The target, an HxlR family transcriptional regulator from Bacteroidota, had this sequence: MTELKKEETISCNAKHTPDECNRGIMALEDTLYVIGGKWKLKIINALRTGGSSRFNQLQQTVTGISARILSKELKELELNGFVKRKVYTDTPVVVIYEITPYSDTLETLLNEMIKWGTTHKDKIRKEYKKEL

The starting design, an 88-residue minibinder, had this sequence: SLPREVREILASFSDDMSALADMLYALLHQYERARASGDDESRRRALRAALDLLAYWLAEDEQADDPESDSDREAIERAARVFRELEQ

In silico complex, binder last:
Amino acid sequence: MTELKKEETISCNAKHTPDECNRGIMALEDTLYVIGGKWKLKIINALRTGGSSRFNQLQQTVTGISARILSKELKELELNGFVKRKVYTDTPVVVIYEITPYSDTLETLLNEMIKWGTTHKDKIRKEYKKEL
Amino acid sequence: SLPREVREILASFSDDMSALADMLYALLHQYERARASGDDESRRRALRAALDLLAYWLAEDEQADDPESDSDREAIERAARVFRELEQ
């Protein structure tokens, strides 16, 4: 019954044990806790593609974000090691936000999310035209 | 002193305003350097930049109906008053 119980347990896919599936769910939850939400991945992407930015430049790039929310999101990204804040105290004083090398661990994830989003949008658009 | 008073106010900012605090600390430092060197143009530029920044953040917070937002607004207003005193 041990082997049948293992096969009868619902998993993430047919190749996973119950323990592997549980660890996978917990890892996903940890991921969403750290980089989830409406803004964090957009901010990371803006810094990866546009380079180092001043606060107001970043706010303009991430359309629709308020200054207070951007400040909160940047603080959380800094605490999790994805963004660093540099203050250049020469004249003029400049505060710069930069992506860290740790953000490179997200590159494949970001690319796959973008690819999926593009494909999904095309599917919805195609279905909308079909119903007309 | 007024610079010390500003630093105390900035230290009271919530974590949600940490970016504003960092920028204001940097501008206060620029003000102090310019004042020490007698560079009136840089001194006035730093104070104007700080006041403009505070005004911008204050305008964004006026639309919030959150008790925490009210406390942050008061801290921003206190900082603005002290920066205006530094102009004189």

The site on the target combined a helical surface (Phe55, Gln59, Ala67, Arg68, Ser71 and Lys72) with strands bearing Arg85 and Val95 and a loop running from Thr89 to Val93. The binder's second helix reached from target Ser71 across to that loop, while its third helix lay against the helical surface. All structures and outcomes described here were predicted by computation, and none was checked by experiment. Each variant was compared with its parent, the best design up to that point.

The first variant combined Gln30 to Phe with Glu60 to Met. Binder Gln30 had rested on target Val93, while Glu60 had lain against target Ser66 and Ala67, hydrogen bonding to Gln59 and the Ala67 backbone. Predicted affinity fell sharply, and no reliable bound arrangement emerged. Methionine could not have reproduced the carboxylate's hydrogen bonds, although the bulky phenylalanine may also have contributed.

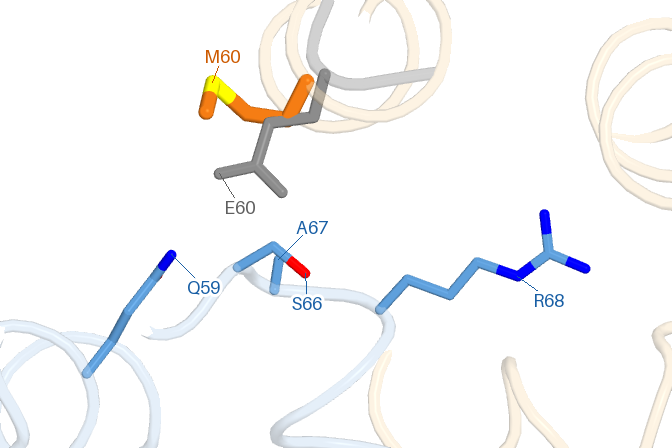
Glu60 to Met, overlaid on the parent's pose near target Gln59, Ser66, Ala67 and Arg68, with the old side chain gray, the new one orange and target residues blue. In every panel, a dashed line is a polar contact in that particular model; only those that persist from model to model count as bonds in the text.

Arg33 to Asn was paired with Trp57 to Phe. Binder Arg33 had only grazed target Thr89, whereas Trp57 had nestled among target Phe55, Ala67, Arg68 and Ser71. This variant was a much poorer predicted binder and could not be placed with confidence. The smaller ring probably covered less of the helical surface, but the two edits were not separated.

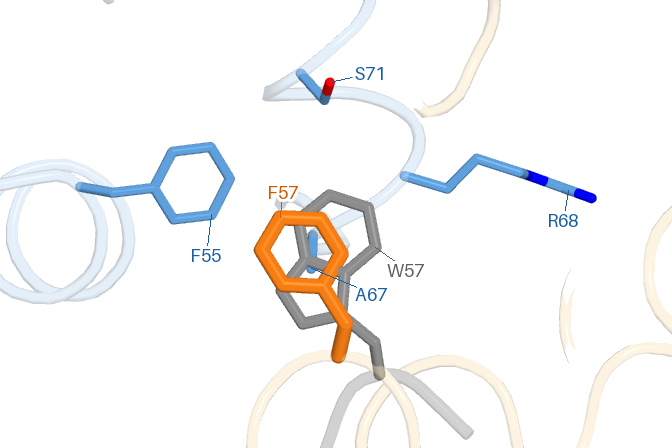
Trp57 to Phe, beside target Phe55, Ala67, Arg68 and Ser71.

Glu60 to Asn changed only the binder residue that had hydrogen bonded to target Gln59 and the Ala67 backbone. The edit was expected to reduce affinity, and it left the binding geometry uncertain. Asparagine, though polar, is shorter and uncharged, and it may have failed to reach both partners.

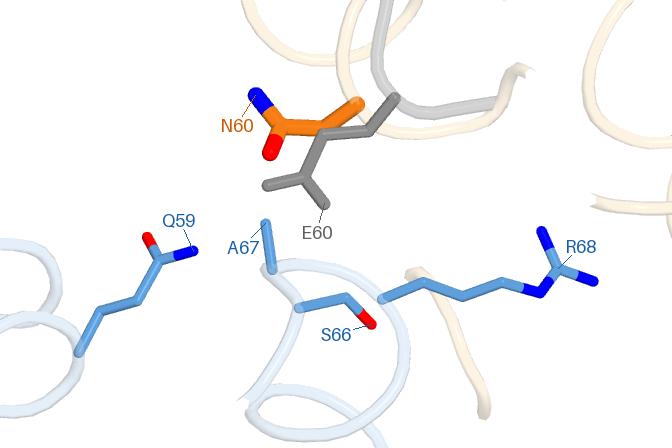
Glu60 to Asn, near target Gln59, Ser66 and Ala67.

In the binder's second helix, Leu20 to Phe accompanied Met23 to Trp. Leu20 had brushed target Ser71, and Met23 had sat against target Phe55 and Val95. A large drop in predicted affinity followed, with no dependable model of the complex. Either aromatic group might have crowded a space that suited the slimmer, more flexible original.

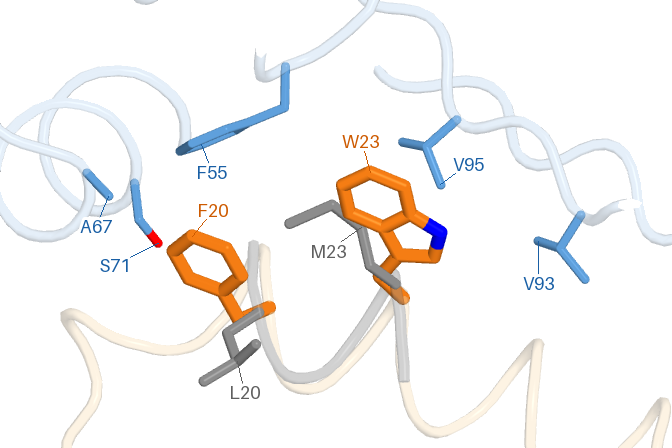
Met23 to Trp and Leu20 to Phe, with target Phe55, Ser71 and Val95.

Met17 to Glu and Ser18 to Asn altered the entrance to that helix. Binder Met17 had made slight contact with target Ser71, and Ser18 had formed a backbone hydrogen bond to it. The variant was expected to be a far weaker binder, and its placement was unresolved. Lost hydrophobic packing or a disturbed helix start could have been responsible.

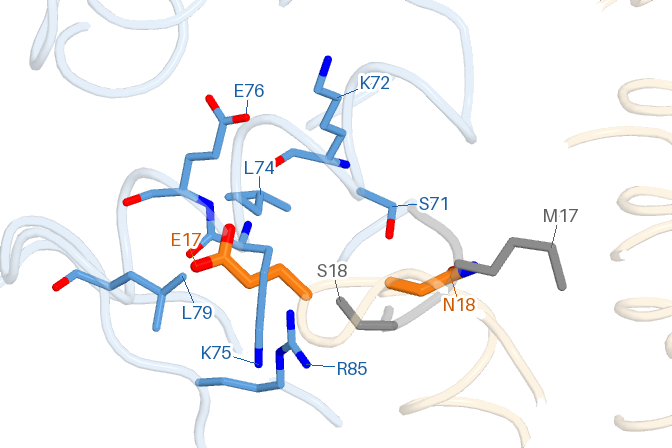
Ser18 to Asn and Met17 to Glu, overlaid on the parent's pose near target Ser71, Lys72 and Lys75.

Met17 to Lys came with His29 to Gln. These binder residues had lightly touched target Ser71 and Thr89, respectively. Predicted affinity fell steeply, leaving no trustworthy pose. Such faint contacts did not explain the loss. Both charged replacements of Met17 had fared badly, suggesting a preference for a nonpolar residue, though neither was tried alone.

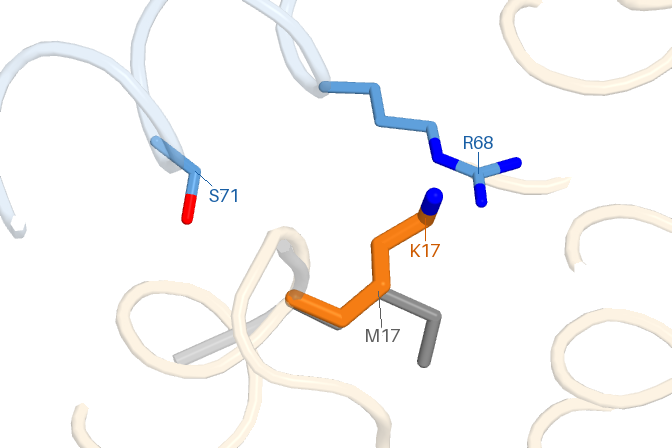
Met17 to Lys, overlaid on the parent's pose beside target Arg68 and Ser71.

Gln30 to Asp put a shorter, charged side chain where the binder's glutamine had rested on target Val93. Predicted affinity rose greatly, and this variant became the parent. Asp30 fitted against target Pro92 and Val93 and hydrogen bonded to the Val93 backbone. Binder His29 also gained contact with Val93, and binder Arg33 a hydrogen bond to target Thr91, although Met23 lost its contact with target Val95. The short carboxylate probably met the backbone amide at a distance that let the helix settle against the loop.

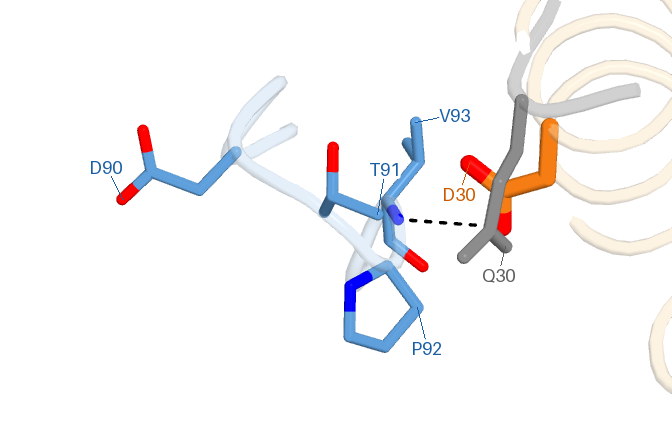
Gln30 to Asp, beside target Asp90, Thr91, Pro92 and Val93.

Glu68 to Met changed a binder loop residue that had made no lasting contact with the target. The result was a better predicted binder, and the edit was carried forward. Met68 itself only skimmed target Arg68, but that arginine changed partners. It gained packing from binder Met17 and a backbone hydrogen bond from binder Asp66, while losing salt bridges to binder Asp61 and Asp72. The benefit therefore seemed indirect, perhaps arising from a rearranged loop.

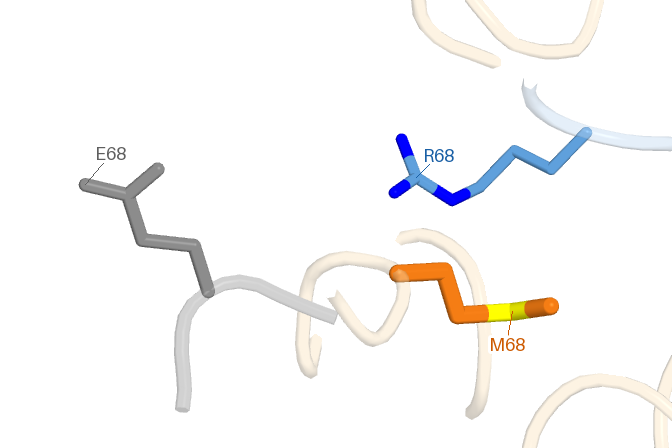
Binder Glu68 to Met near target Arg68, with the old binder overlaid on the new pose.

Tyr25 to Glu replaced a residue of the binder's second helix that had no steady partner on the target. Predicted affinity was essentially unchanged, and the parent was retained. Glutamate also stayed clear of the target, which probably explained why such different chemistry was tolerated.

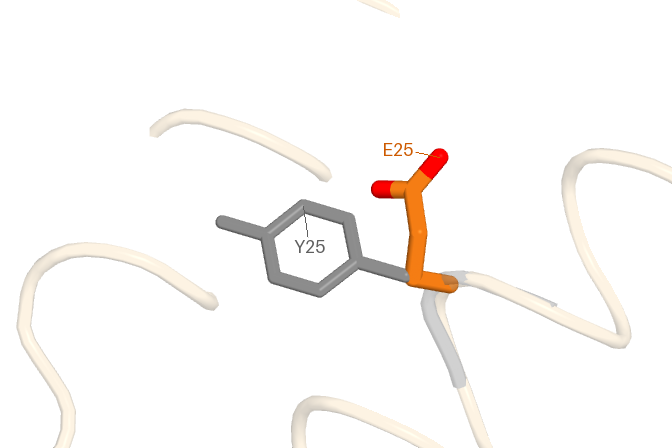
Tyr25 to Glu, with no target residue close enough to be drawn.

Ala26 to Ile was combined with Arg33 to Ile. Binder Ala26 had touched target Val93, and Arg33 had hydrogen bonded to target Thr91 and the backbone of Thr89 and Asp90. Together the edits were expected to reduce affinity. Ile26 still met Val93, but Ile33 merely grazed Thr91, and binder Asp30 lost its hold on the loop. New contacts from binder Tyr25 to target Val93, and from binder Asp61 and Met68 to target Arg68, apparently did not compensate. Added bulk at position 26, lost hydrogen bond donors at 33, or both may have displaced the loop.

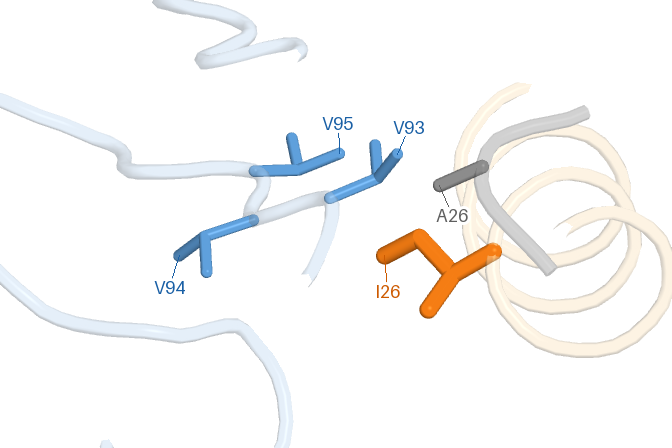
Ala26 to Ile, near target Val93, Val94 and Val95.

Trp57 to Glu exchanged the binder's indole, which had lain among target Phe55, Ala67, Arg68 and Ser71, for a carboxylate. Predicted affinity plunged, and no convincing complex was obtained. Any attraction to target Arg68 presumably fell well short of replacing the ring's broad packing surface.

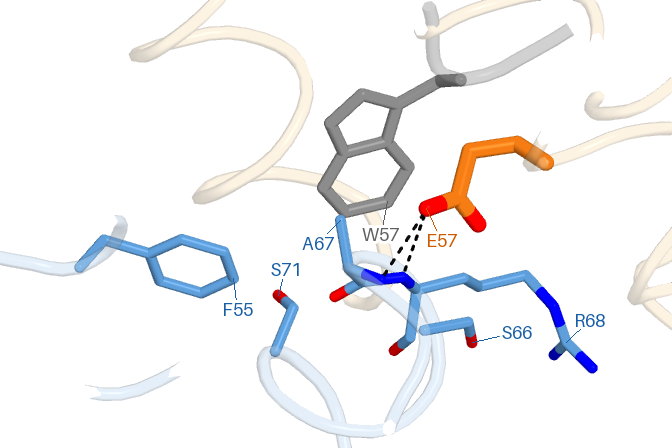
Trp57 to Glu, among target Phe55, Ala67, Arg68 and Ser71.

Ala26 to Ser added a hydroxyl to the binder methyl group that had touched target Val93. This made a poorer predicted binder. Serine kept the contact, so the cost may have come from partly burying a polar group against a nonpolar side chain.

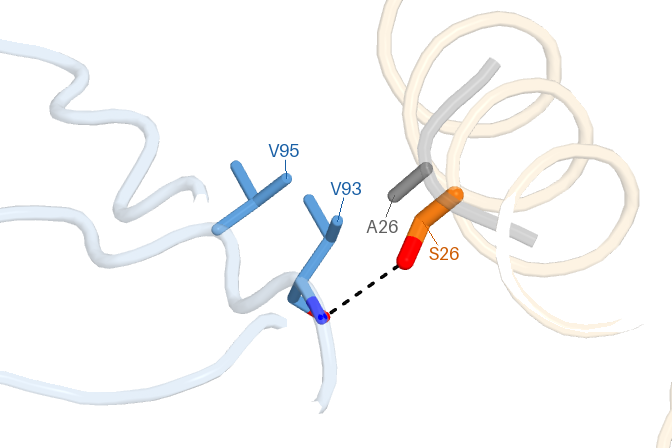
Ala26 to Ser, beside target Val93 and Val95.

Ala26 to Val and Asp30 to Glu enlarged two binder residues that had met target Val93, with Asp30 also touching Pro92. The variant was expected to be a weaker binder. Val26 remained against Val93 and Glu30 kept the backbone hydrogen bond, but position 30 lost its packing and binder Arg33 lost its bond to the target Thr89 backbone. Either larger side chain could have held the loop farther away.

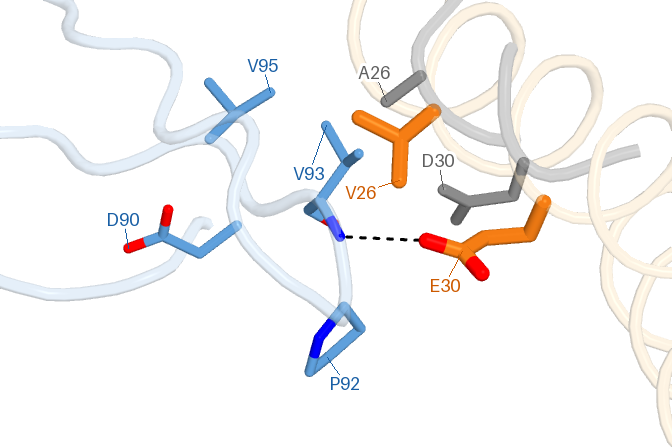
Asp30 to Glu and Ala26 to Val, with target Pro92, Val93 and Val95.

Asp66 to Glu lengthened a binder loop residue that had held target Arg68 through a salt bridge and a backbone hydrogen bond. Predicted affinity stayed about level, and the edit was not kept. Glu66 preserved only the hydrogen bond, while binder Asp61 formed a salt bridge to the arginine. One acidic partner seemed able to stand in for another.

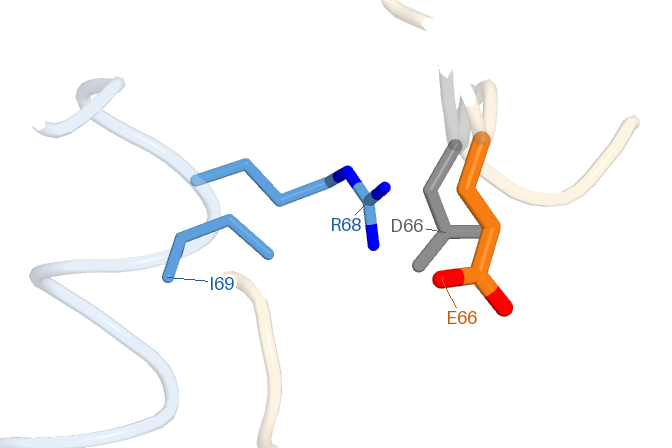
Binder Asp66 to Glu, near target Arg68 and Ile69.

Asp30 to Gln restored the binder's starting residue in place of the aspartate that had contacted target Pro92 and Val93. Predicted affinity fell. Glutamine still leaned on Val93 but lacked the backbone hydrogen bond and the Pro92 contact, and binder Arg33 released the target Thr89 backbone. This supported the view that aspartate helped organize the contacts around it.

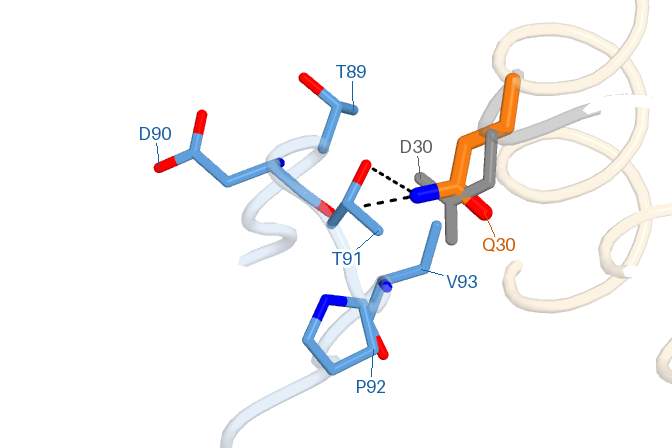
Asp30 to Gln, beside the target loop from Thr89 to Val93.

Leu20 to Ser placed a small polar group where the binder's leucine had only brushed target Ser71. The edit was expected to reduce affinity severely, and the bound geometry became uncertain. That marginal contact could hardly account for the result. Leucine may instead have supported the binder's own fold beneath the interface.

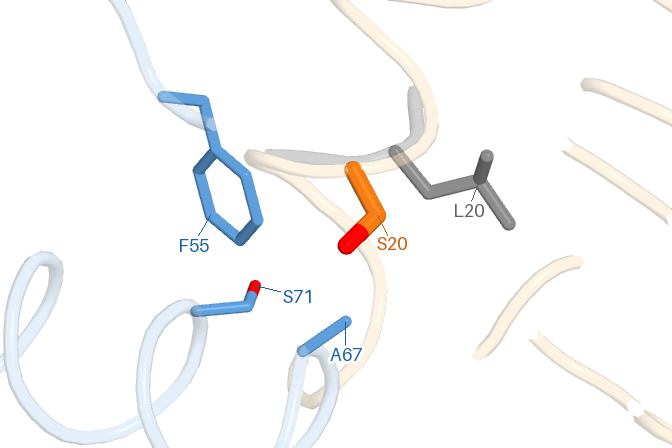
Leu20 to Ser, near target Phe55, Ala67 and Ser71.

Trp57 to Val put a small, branched hydrophobic residue where the binder's ring had spanned target Phe55, Ala67, Arg68 and Ser71. It gave a far poorer predicted binder with no well-defined pose. Taken with the phenylalanine and glutamate variants, this suggested that the site needed the indole's size and shape as well as its hydrophobicity.

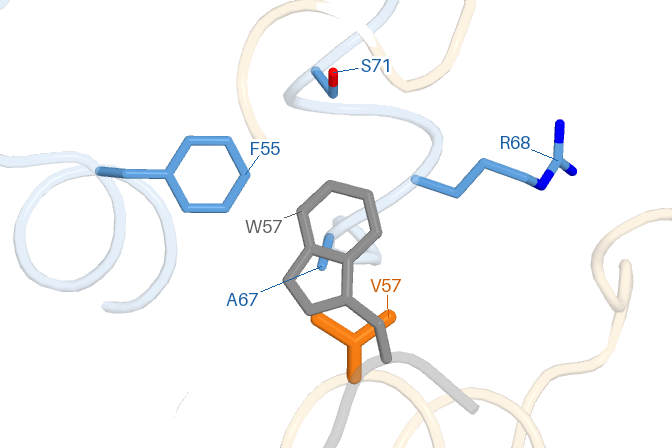
Trp57 to Val, facing target Phe55, Ala67, Arg68 and Ser71.

Tyr25 to Glu returned alongside His29 to Ile. Binder Tyr25 had lacked a steady contact, while His29 had rested on target Val93. Predicted affinity rose, and both edits passed into the parent. Glu25 remained away from the target, and Ile29 lay against Val93. Because Tyr25 to Glu alone had been neutral, the gain probably came from isoleucine, a better nonpolar match for valine.

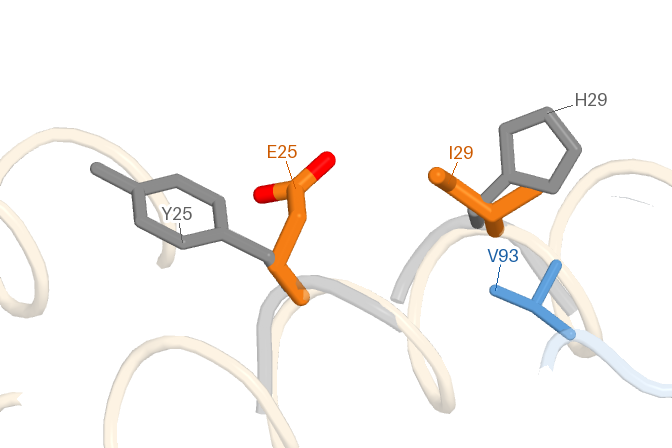
His29 to Ile and Tyr25 to Glu, with target Val93.

Ile29 to Phe was joined by Met68 to Asp. Binder Ile29 had lain against target Val93, and Met68 had skimmed target Arg68. The pair was expected to reduce affinity. Both new residues kept similar contacts, but target Arg68 regained its salt bridge to binder Asp72 and lost the backbone hydrogen bond from binder Asp66. An acid at binder position 68 may have undone the earlier loop rearrangement, or the aromatic ring may have fitted Val93 less well.

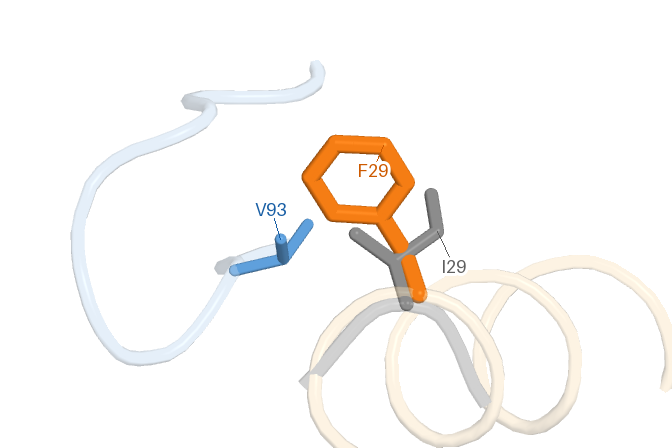
Ile29 to Phe, beside target Val93.

The best design carried Tyr25 to Glu, His29 to Ile, Gln30 to Asp and Glu68 to Met. It was a far better predicted binder than the start, with a confidently modelled interface.

Its sequence was: SLPREVREILASFSDDMSALADMLEALLIDYERARASGDDESRRRALRAALDLLAYWLAEDEQADDPMSDSDREAIERAARVFRELEQ

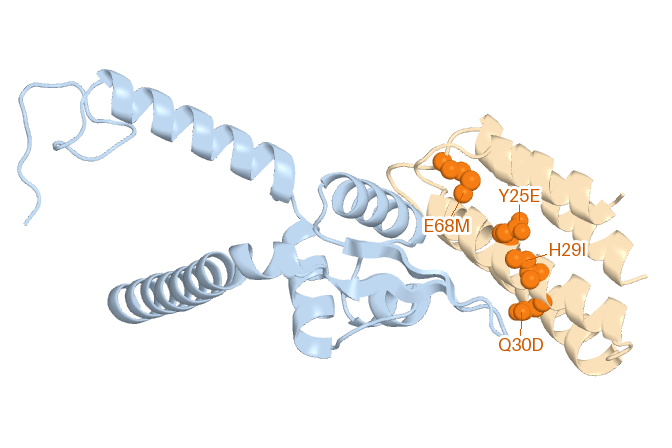
The final complex, with the target pale blue, the binder pale orange and side chains that differ from the start as orange spheres.

The predictions favored a binder that held both the target's helical surface and its loop. On the helical side, this meant tryptophan at binder position 57 against target Phe55 and Ala67, and glutamate at 60 reaching target Gln59 and the Ala67 backbone. The binder's Met17, Ser18, Leu20 and Met23 were best left in place, though only Leu20 was changed alone. Binder Asp22 kept a salt bridge to target Arg85 but was never varied.

Around target Val93, the predictions favored a close fit, with alanine at binder position 26, an aliphatic residue at 29, a short carboxylate at 30 and probably arginine at 33 to bond with the loop backbone. Binder positions 25 and 66 tolerated glutamate. The changes to avoid were smaller residues at binder positions 57 and 60, serine at 20 or 26 and a longer side chain at 30, and, less certainly, extra bulk at 20, 23 or 26 and an acid at 68.